User: The target is a type II toxin-antitoxin system RelE/ParE family toxin from Clostridia, though the sequence may be only one domain of it. The binder is a nanobody, and residues are counted straight along each chain.
Target sequence: MRRKIRFRRTHTYNEELLNIREFNRELAEQIEEKREYFERCLTNPPYLPSPGLNMETLEGKITRPDWLRGYPKLYSFRVNKYARVIFWWAEDGTCEYLFPFAKHYRRS
Starting nanobody: QVQLQESGGGLVQAGGSLRLSCVASGRTDNLLAMVWFRQAPGKERKFVAAILNGATQYAESVKGRFTISRDNAKNTVHLQMNSLKPEDTAVYYCHSRDFRTGRDYWGKGTQVTVSS

Structure prediction before any mutation:
Amino acid sequence: MRRKIRFRRTHTYNEELLNIREFNRELAEQIEEKREYFERCLTNPPYLPSPGLNMETLEGKITRPDWLRGYPKLYSFRVNKYARVIFWWAEDGTCEYLFPFAKHYRRS
Amino acid sequence: QVQLQESGGGLVQAGGSLRLSCVASGRTDNLLAMVWFRQAPGKERKFVAAILNGATQYAESVKGRFTISRDNAKNTVHLQMNSLKPEDTAVYYCHSRDFRTGRDYWGKGTQVTVSS
Repeated sequence: MRRKIRFRRTHTYNEELLNIREFNRELAEQIEEKREYFERCLTNPPYLPSPGLNMETLEGKITRPDWLRGYPKLYSFRVNKYARVIFWWAEDGTCEYLFPFAKHYRRS
Repeated sequence: QVQLQESGGGLVQAGGSLRLSCVASGRTDNLLAMVWFRQAPGKERKFVAAILNGATQYAESVKGRFTISRDNAKNTVHLQMNSLKPEDTAVYYCHSRDFRTGRDYWGKGTQVTVSS
């Protein structure tokens, strides 16, 4: 069976994006613009991530909270100097966005 | 560094089949998608098929005839080409991009010739 790549935003992703929007609307917009660009790269020929996305695996890169330890492999793409989006590939092949991450942006 | 090496090309009559392989070696951990392109004489390189984490995409001209698959244990991607037409005659290239550095890698290509 040939399947097309699917994308899904988790509840946590959506909630964290709303939290960011309350404090930094421009950053929230940049996150969503880059996520849409990421999806365009993967849904149009040649179906490769653009170099500007600076994708990384997170193996050994950051301390994971406990709820992330159940994911076999985590990836990120760069939004800007301070922010990335964390995602993984679910078992059904779906690209699932887990949360945005920002080094200098902290919620109380 | 990454090296991509194609194999399995050759001469086949129209209606026949070929199976191409692309073996990736070196620092392959950052190669998310694997892509086949082809280039006919005097023409630009064109997309054929891609595989990304089990998802597959095909050019309209090859849908239903070509199947891309991946053996992660061997770092090998295959292109099964059935119902071949003279229009499929081209050099077939394996291609990928290291997603961390953005560096593009291409194999040397393998010739497929389909006689009428």
The structures and the changes in binding discussed here are all computed by a model; none has been measured in a laboratory. I need a binder at least as good as the working design, which for now is the starting one. Does the Arg100 to Ser design, altered in CDR3, clear that bar?

Model: Yes, it is predicted to match it, but not to beat it, so the working design keeps Arg100. In the model, the binder's Arg100 makes only marginal contact with the target's Asn54 and Met55. Ser100 still grazes Met55 and loses the touch on Asn54. A long, charged side chain seems to earn little here, probably because it was never doing much at the interface.

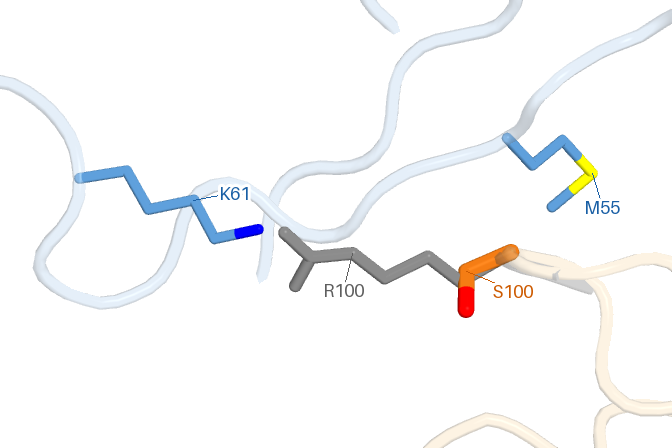
Close-up of Arg100 to Ser, with the old side chain in gray, the new one in orange, and the target's Met55 and Lys61 in blue. Here and below, any dashes link polar atoms that lie close in one sampled model; the text counts only contacts that most of the models share.

User: Staying in CDR3, choose one label for Arg97 to Lys: beneficial, detrimental, or neutral.

Model: Detrimental, and by a wide margin in the prediction, so Arg97 stays. The binder's Arg97 packs against the target's Leu48 and Pro51, and its side chain hydrogen-bonds to the backbone of Pro49. With Lys97 the model finds no placement it trusts, so there are no new contacts to compare. Lysine keeps the positive charge, which suggests that charge alone is not what this spot needs. The arginine's broader, flatter head group may be what allows it to pack and hydrogen-bond together.

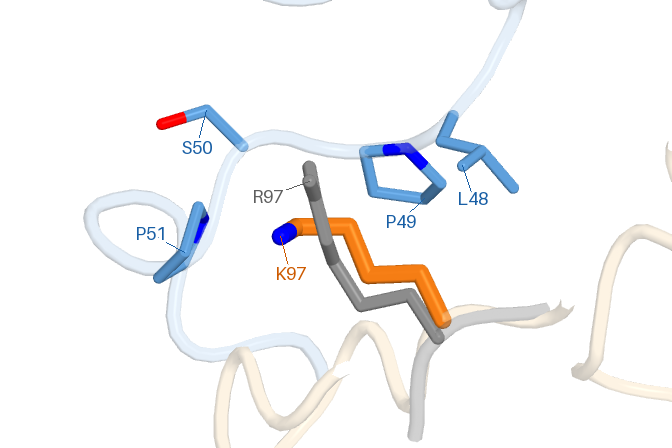
Close-up of Arg97 to Lys, with the variant laid onto the earlier design's pose and the target's Leu48, Pro49, Ser50 and Pro51 drawn.

User: Back to position 100. Should I expect Arg100 to Tyr to leave binding to the target intact, or change it?

Model: Change it, for the worse, according to the prediction. Arg100 remains in the working design. Its contacts with the target's Asn54 and Met55 were slight to begin with, so losing them can't be the whole story, since serine gave up most of the same side chain at no predicted cost. The variant's pose is too uncertain to show what Tyr100 does instead. One plausible reading is that a bulky aromatic ring is hard to fit here, where a small side chain is tolerated.

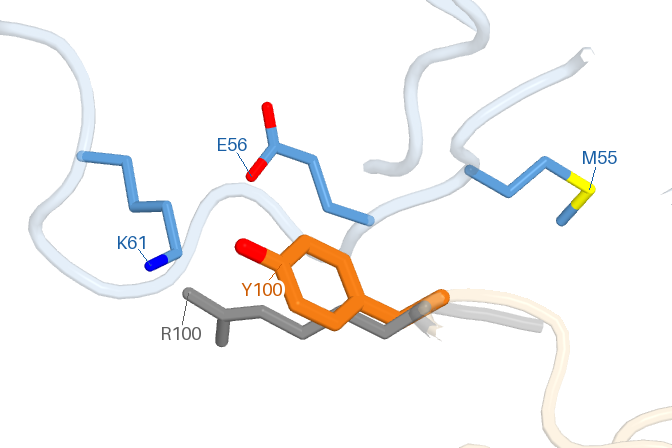
Close-up of Arg100 to Tyr, with the target's Met55, Glu56 and Lys61 drawn.

User: I'd like to move to the end of CDR2. Does Tyr58 to Arg reduce how well the binder holds onto the target?

Model: Yes, the hold is expected to weaken, and Tyr58 is kept. In the working design, the binder's Tyr58 lies against the target's Arg2. The substitution would bring a second positive charge up to that arginine, and like charges repel, which is the likely reason for the loss. The variant's interface is not modelled confidently, so the repulsion is inferred rather than seen.

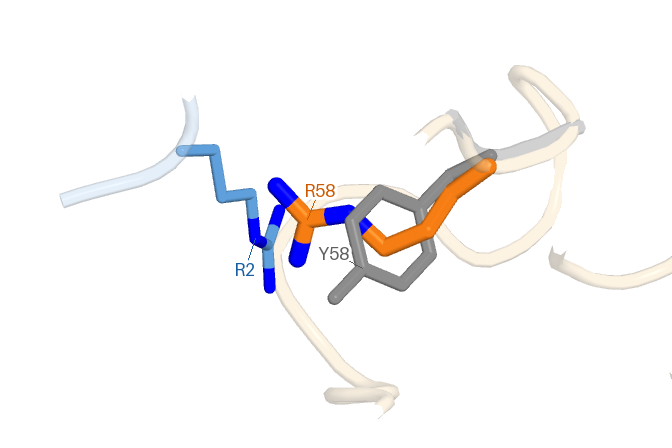
Close-up of Tyr58 to Arg, with the variant laid onto the earlier design's pose and the target's Arg2 drawn.

User: Returning to position 97, I need a binder at least as good as the working design. Does the Arg97 to Thr design clear that bar?

Model: No, it is predicted to fall far short, and Arg97 stays again. Threonine is much shorter than arginine and carries no charge. It probably can't cover the target's Leu48 and Pro51 while also reaching the backbone of Pro49, as the binder's Arg97 does. The model offers no reliable pose for the variant, so that explanation rests on what is lost.

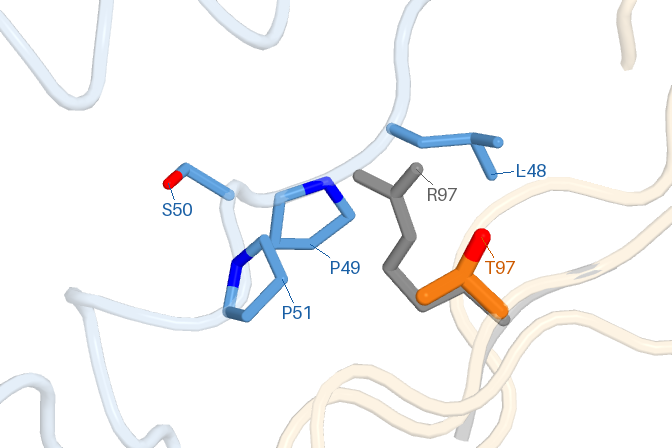
Close-up of Arg97 to Thr, with the variant laid onto the earlier design's pose and the target's Leu48, Pro49, Ser50 and Pro51 drawn.

User: What about a side chain that is polar and can hydrogen-bond? Choose one label for Arg97 to Asn: beneficial, detrimental, or neutral.

Model: Detrimental, again with a large predicted drop, so the working design is unchanged. Asparagine can form hydrogen bonds, but it is shorter than arginine and has less surface to lay on the target's Leu48 and Pro51. As with the lysine and threonine variants, the predicted interface loses its confidence. Hydrogen-bonding ability by itself does not appear to replace the arginine.

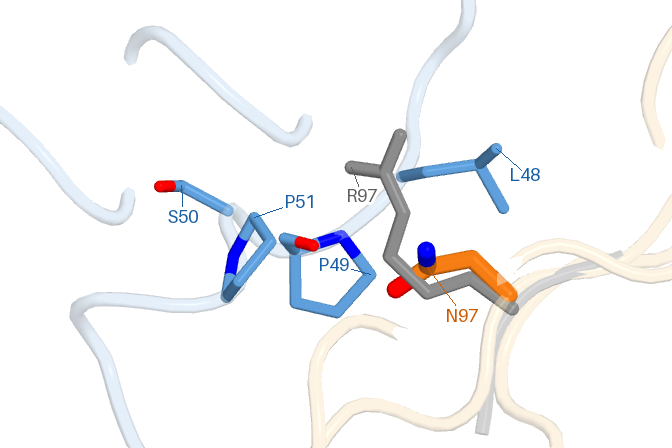
Close-up of Arg97 to Asn, with the variant laid onto the earlier design's pose and the target's Leu48, Pro49, Ser50 and Pro51 drawn.

User: At position 58 again, should I expect Tyr58 to Phe to leave binding to the target intact, or change it?

Model: Leave it intact, as far as the prediction can tell. It brings no gain, so Tyr58 is not replaced. Phe58 packs on the target's Arg2 just as Tyr58 does. The two side chains differ only by a hydroxyl group, so that group seems to contribute little here, and the ring accounts for the contact.

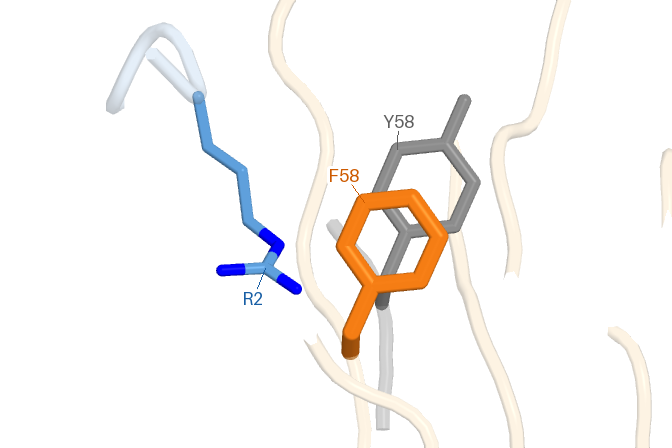
Close-up of Tyr58 to Phe, with the target's Arg2 drawn.

User: And an acidic residue at the same place? Does Tyr58 to Asp reduce how well the binder holds onto the target?

Model: No, the hold is predicted to become firmer, and Asp58 is carried forward into the working design. The packing of Tyr58 on the target's Arg2 gives way to a salt bridge between Asp58 and that same arginine. Opposite charges attract, which fits both this gain and the loss predicted when arginine was placed here. Nearby, the binder's Ala55 also picks up a contact with the target's Lys4, which may add a little.

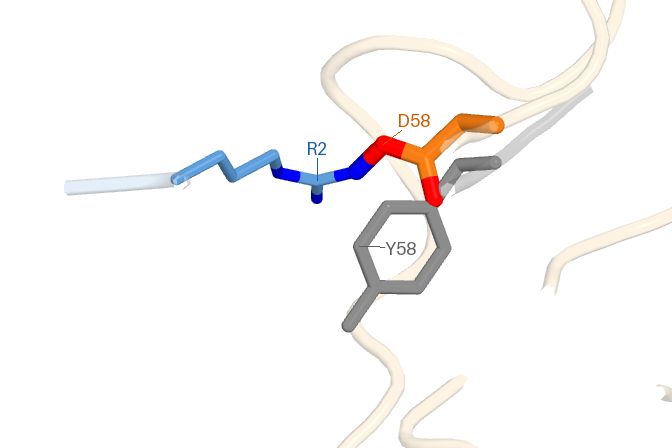
Close-up of Tyr58 to Asp, with the target's Arg2 drawn.

User: With Asp58 in place, I need a binder at least as good as this new working design. Does the Phe99 to Tyr design, altered in CDR3, clear that bar?

Model: No, it is predicted to come out worse, and Phe99 stays. The binder's Phe99 packs against four target residues: Met55, Glu56, Thr57 and Tyr75. Tyrosine keeps the aromatic ring and adds a hydroxyl group, so the extra polar group is the likely source of trouble, perhaps because it has no good place among those neighbors. The model is unsure of the variant's pose, so where the hydroxyl would go remains unknown.

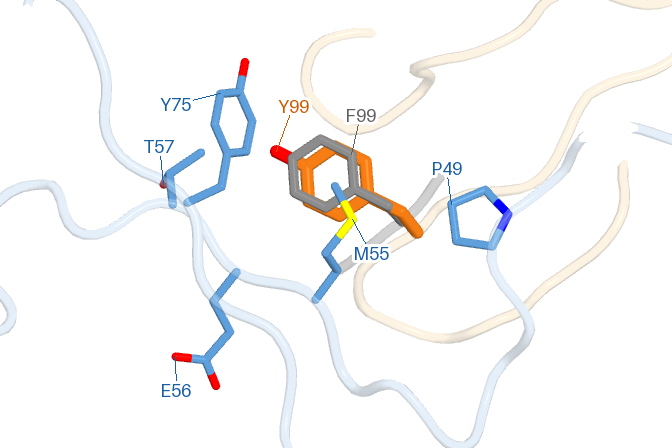
Close-up of Phe99 to Tyr, with the target's Pro49, Met55, Glu56, Thr57 and Tyr75 drawn.

User: Choose one label for Ser96 to Met, also in CDR3: beneficial, detrimental, or neutral.

Model: Detrimental, and severely so in the prediction; Ser96 is retained. The binder's Ser96 only just reaches the target's Leu48, so little direct contact is at stake. Methionine is greasy and might have been thought a good partner for leucine, but it is also much larger than serine. Its bulk may disturb the loop between His95 and Arg97, though without a dependable pose the contacts cannot confirm that.

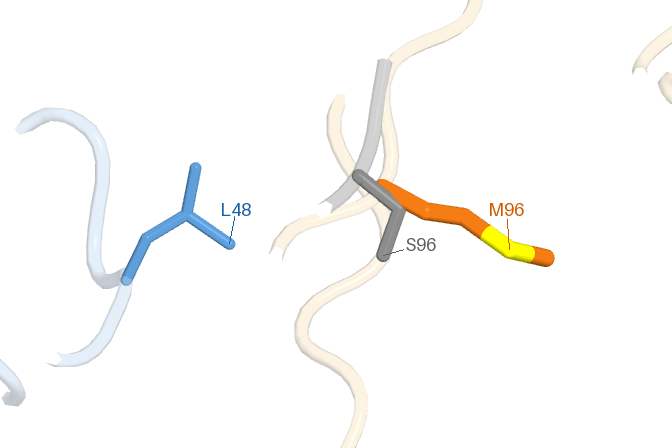
Close-up of Ser96 to Met, with the variant laid onto the earlier design's pose and the target's Leu48 drawn.

User: Now a much smaller residue at position 99. Should I expect Phe99 to Ala to leave binding to the target intact, or change it?

Model: Change it, for the worse, and by a large predicted margin. The working design keeps Phe99. Alanine removes the whole ring, and with it most of the surface that packs on the target's Met55, Glu56, Thr57 and Tyr75. That loss of packing is the probable cause, and the model no longer places the interface with confidence.

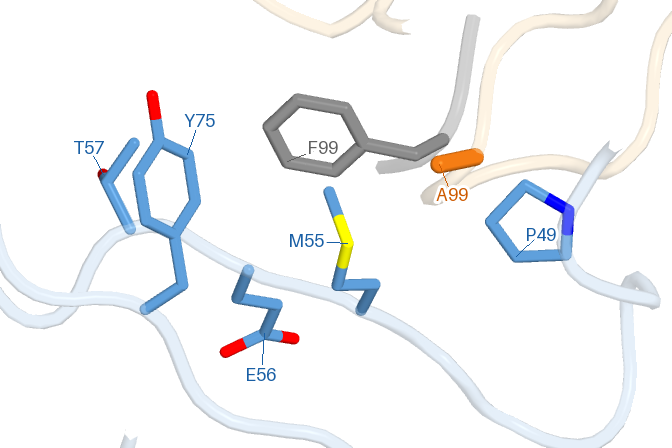
Close-up of Phe99 to Ala, with the target's Pro49, Met55, Glu56, Thr57 and Tyr75 drawn.

User: Over in CDR1, does Asp29 to Ser reduce how well the binder holds onto the target?

Model: No, the hold is predicted to be unaffected. As there is no improvement either, Asp29 stays. The binder's Asp29 sits at the fringe of the interface, within faint reach of the target's Lys73, and Ser29 is placed much the same way. An acid near a lysine could in principle attract it, but here the two are probably too loosely associated for the charge to matter.

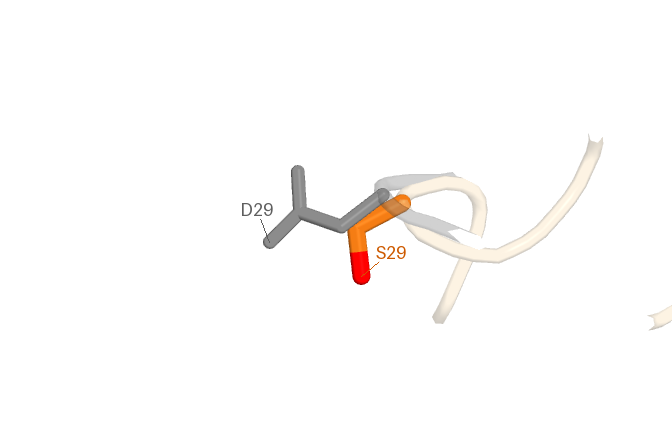
Close-up of Asp29 to Ser, with no target residue close enough to be drawn.

User: Also in CDR1, I need a binder at least as good as the working design. Does the Ala33 to Pro design clear that bar?

Model: No, it is predicted to fall a long way short, so Ala33 is kept. The binder's Ala33 has only light contact with the target's Tyr47 and Leu48, too little to explain so large a drop. Proline restricts the backbone and cannot donate a backbone hydrogen bond, so the likelier problem is a change in the shape of the nanobody itself. The variant's pose is not reliable enough to test that idea.

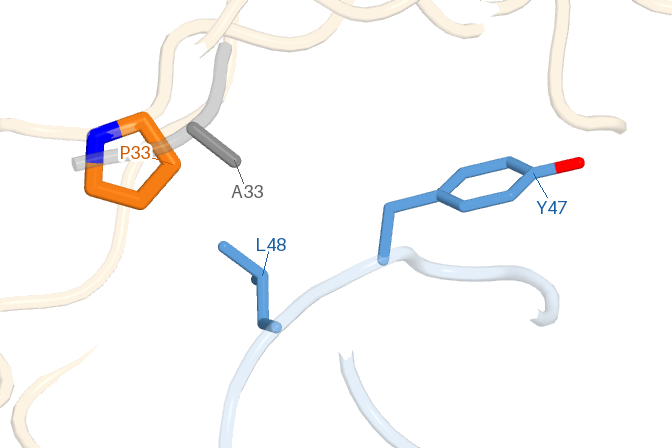
Close-up of Ala33 to Pro, with the target's Tyr47 and Leu48 drawn.

User: Position 99 once more, with a medium-sized greasy side chain. Choose one label for Phe99 to Val: beneficial, detrimental, or neutral.

Model: Detrimental, with a large predicted loss, and Phe99 remains. Valine is hydrophobic like phenylalanine, but smaller and without a ring. It probably cannot fill the space against the target's Met55, Glu56, Thr57 and Tyr75, and the predicted interface again becomes uncertain. Beside the alanine and tyrosine results, this suggests that the spot needs a full-sized aromatic ring without an added hydroxyl.

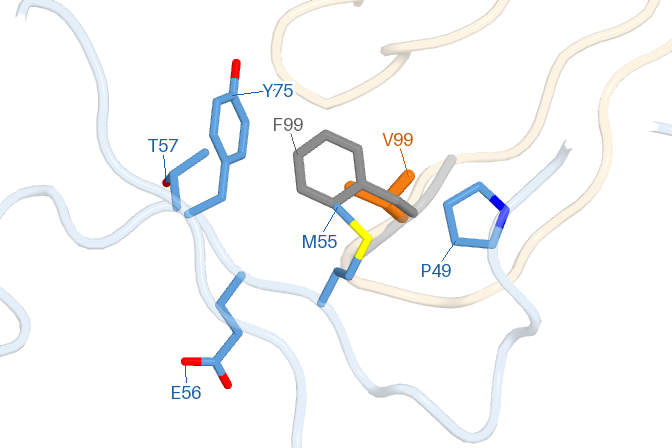
Close-up of Phe99 to Val, with the target's Pro49, Met55, Glu56, Thr57 and Tyr75 drawn.

User: An acid helped at position 58. At the start of CDR2, should I expect Ala50 to Asp to leave binding to the target intact, or change it?

Model: Change it, for the worse, in the prediction, so Ala50 stays. The new Asp50 does form a salt bridge with the target's Arg3, but the whole binder shifts to make it. Ala50 had packed on the target's Tyr47. In the shifted pose, three greasy contacts disappear: the binder's Val35 on Leu48, Phe37 on Pro46, and Phe47 on Pro45. New hydrogen bonds appear from Asp29, Arg97 and Arg100, yet they seem not to make up for the lost packing. A charged group is likely a poor fit in such a hydrophobic patch.

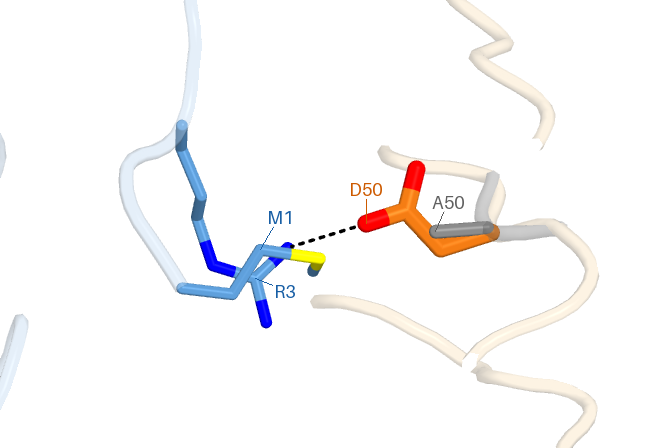
Close-up of Ala50 to Asp, with the old binder laid onto the new pose and the target's Met1 and Arg3 drawn.

User: In the middle of CDR2, does Asn53 to Tyr reduce how well the binder holds onto the target?

Model: No, the hold is predicted to become much firmer, and Tyr53 joins Asp58 in the working design. The binder's Asn53 packed only on the target's Trp89. Tyr53 keeps that contact, adds packing on Glu91, and hydrogen-bonds to Tyr75. Next to it, the backbone of the binder's Gly54 now pairs with the backbone of Glu91. The contact between Ala55 and the target's Lys4 is lost, apparently at little cost. A large aromatic side chain that can also hydrogen-bond seems well suited to this tryptophan and tyrosine surface.

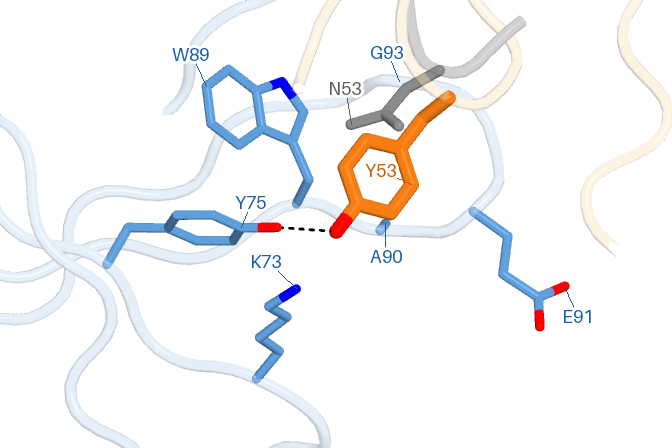
Close-up of Asn53 to Tyr, with the target's Lys73, Tyr75, Trp89, Ala90, Glu91 and Gly93 drawn.

User: Would a purely greasy side chain serve as well there? I need a binder at least as good as the working design. Does the Tyr53 to Ile design clear that bar?

Model: No, it is predicted to fall far short, and Tyr53 stays. Ile53 still packs on the target's Trp89, but the hydrogen bond to Tyr75 and the packing on Glu91 are gone, as is the backbone pairing between Gly54 and Glu91. The binder's Leu32 and Leu52 also rearrange, giving up Tyr75 and Trp89 respectively for contacts that include the target's Leu42. Isoleucine has neither a ring nor a polar group, so touching the tryptophan is probably not enough.

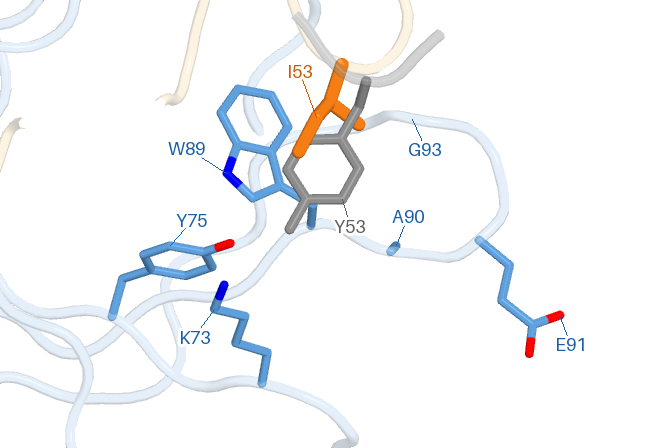
Close-up of Tyr53 to Ile, with the target's Lys73, Tyr75, Trp89, Ala90, Glu91 and Gly93 drawn.

User: Which design is the best overall, then?

Model: The one carrying two substitutions, Tyr58 to Asp and Asn53 to Tyr, both in CDR2. It is predicted to bind far better than the starting nanobody, although the model is only moderately confident in its interface.
Final sequence: QVQLQESGGGLVQAGGSLRLSCVASGRTDNLLAMVWFRQAPGKERKFVAAILYGATQDAESVKGRFTISRDNAKNTVHLQMNSLKPEDTAVYYCHSRDFRTGRDYWGKGTQVTVSS

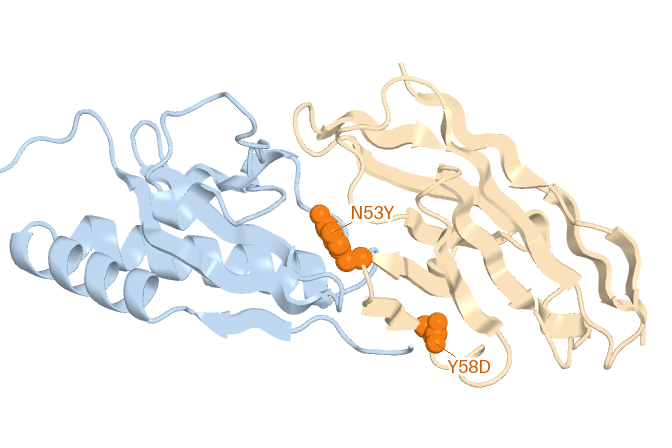
The whole final complex, with the target in pale blue, the binder in pale orange, and the side chains that differ from the start shown as orange spheres.

User: What does this target want from a binder?

Model: The predictions favor a binder that matches each part of the surface with its own chemistry. Against the target's Trp89, Tyr75 and Glu91, position 53 does best with tyrosine, which is large, aromatic and able to hydrogen-bond; asparagine and isoleucine both fare much worse. Facing the target's Arg2, position 58 favors an acid. A neutral ring is acceptable there, while a positive charge is best avoided.

In CDR3, position 97 calls for arginine, to pack around Leu48 and hydrogen-bond to the backbone of Pro49; lysine, threonine and asparagine all fail badly in the predictions. Position 99 calls for phenylalanine against Met55, Glu56, Thr57 and Tyr75. Smaller side chains cost a great deal, and even tyrosine costs something.

Other positions matter more for what they should not hold. Position 50 looks better small and uncharged, since aspartate there gains a salt bridge but disturbs the packing around Tyr47, Pro46 and Leu48. Proline at 33 and methionine at 96 are also to be avoided, though the contacts do not clearly show why. Positions 29 and 100 both accept serine and offer little leverage, but tyrosine at 100 is unfavorable. The broader lesson is that a new charge or greasy group is expected to help only if it suits its immediate neighbors and leaves the rest of the interface in place.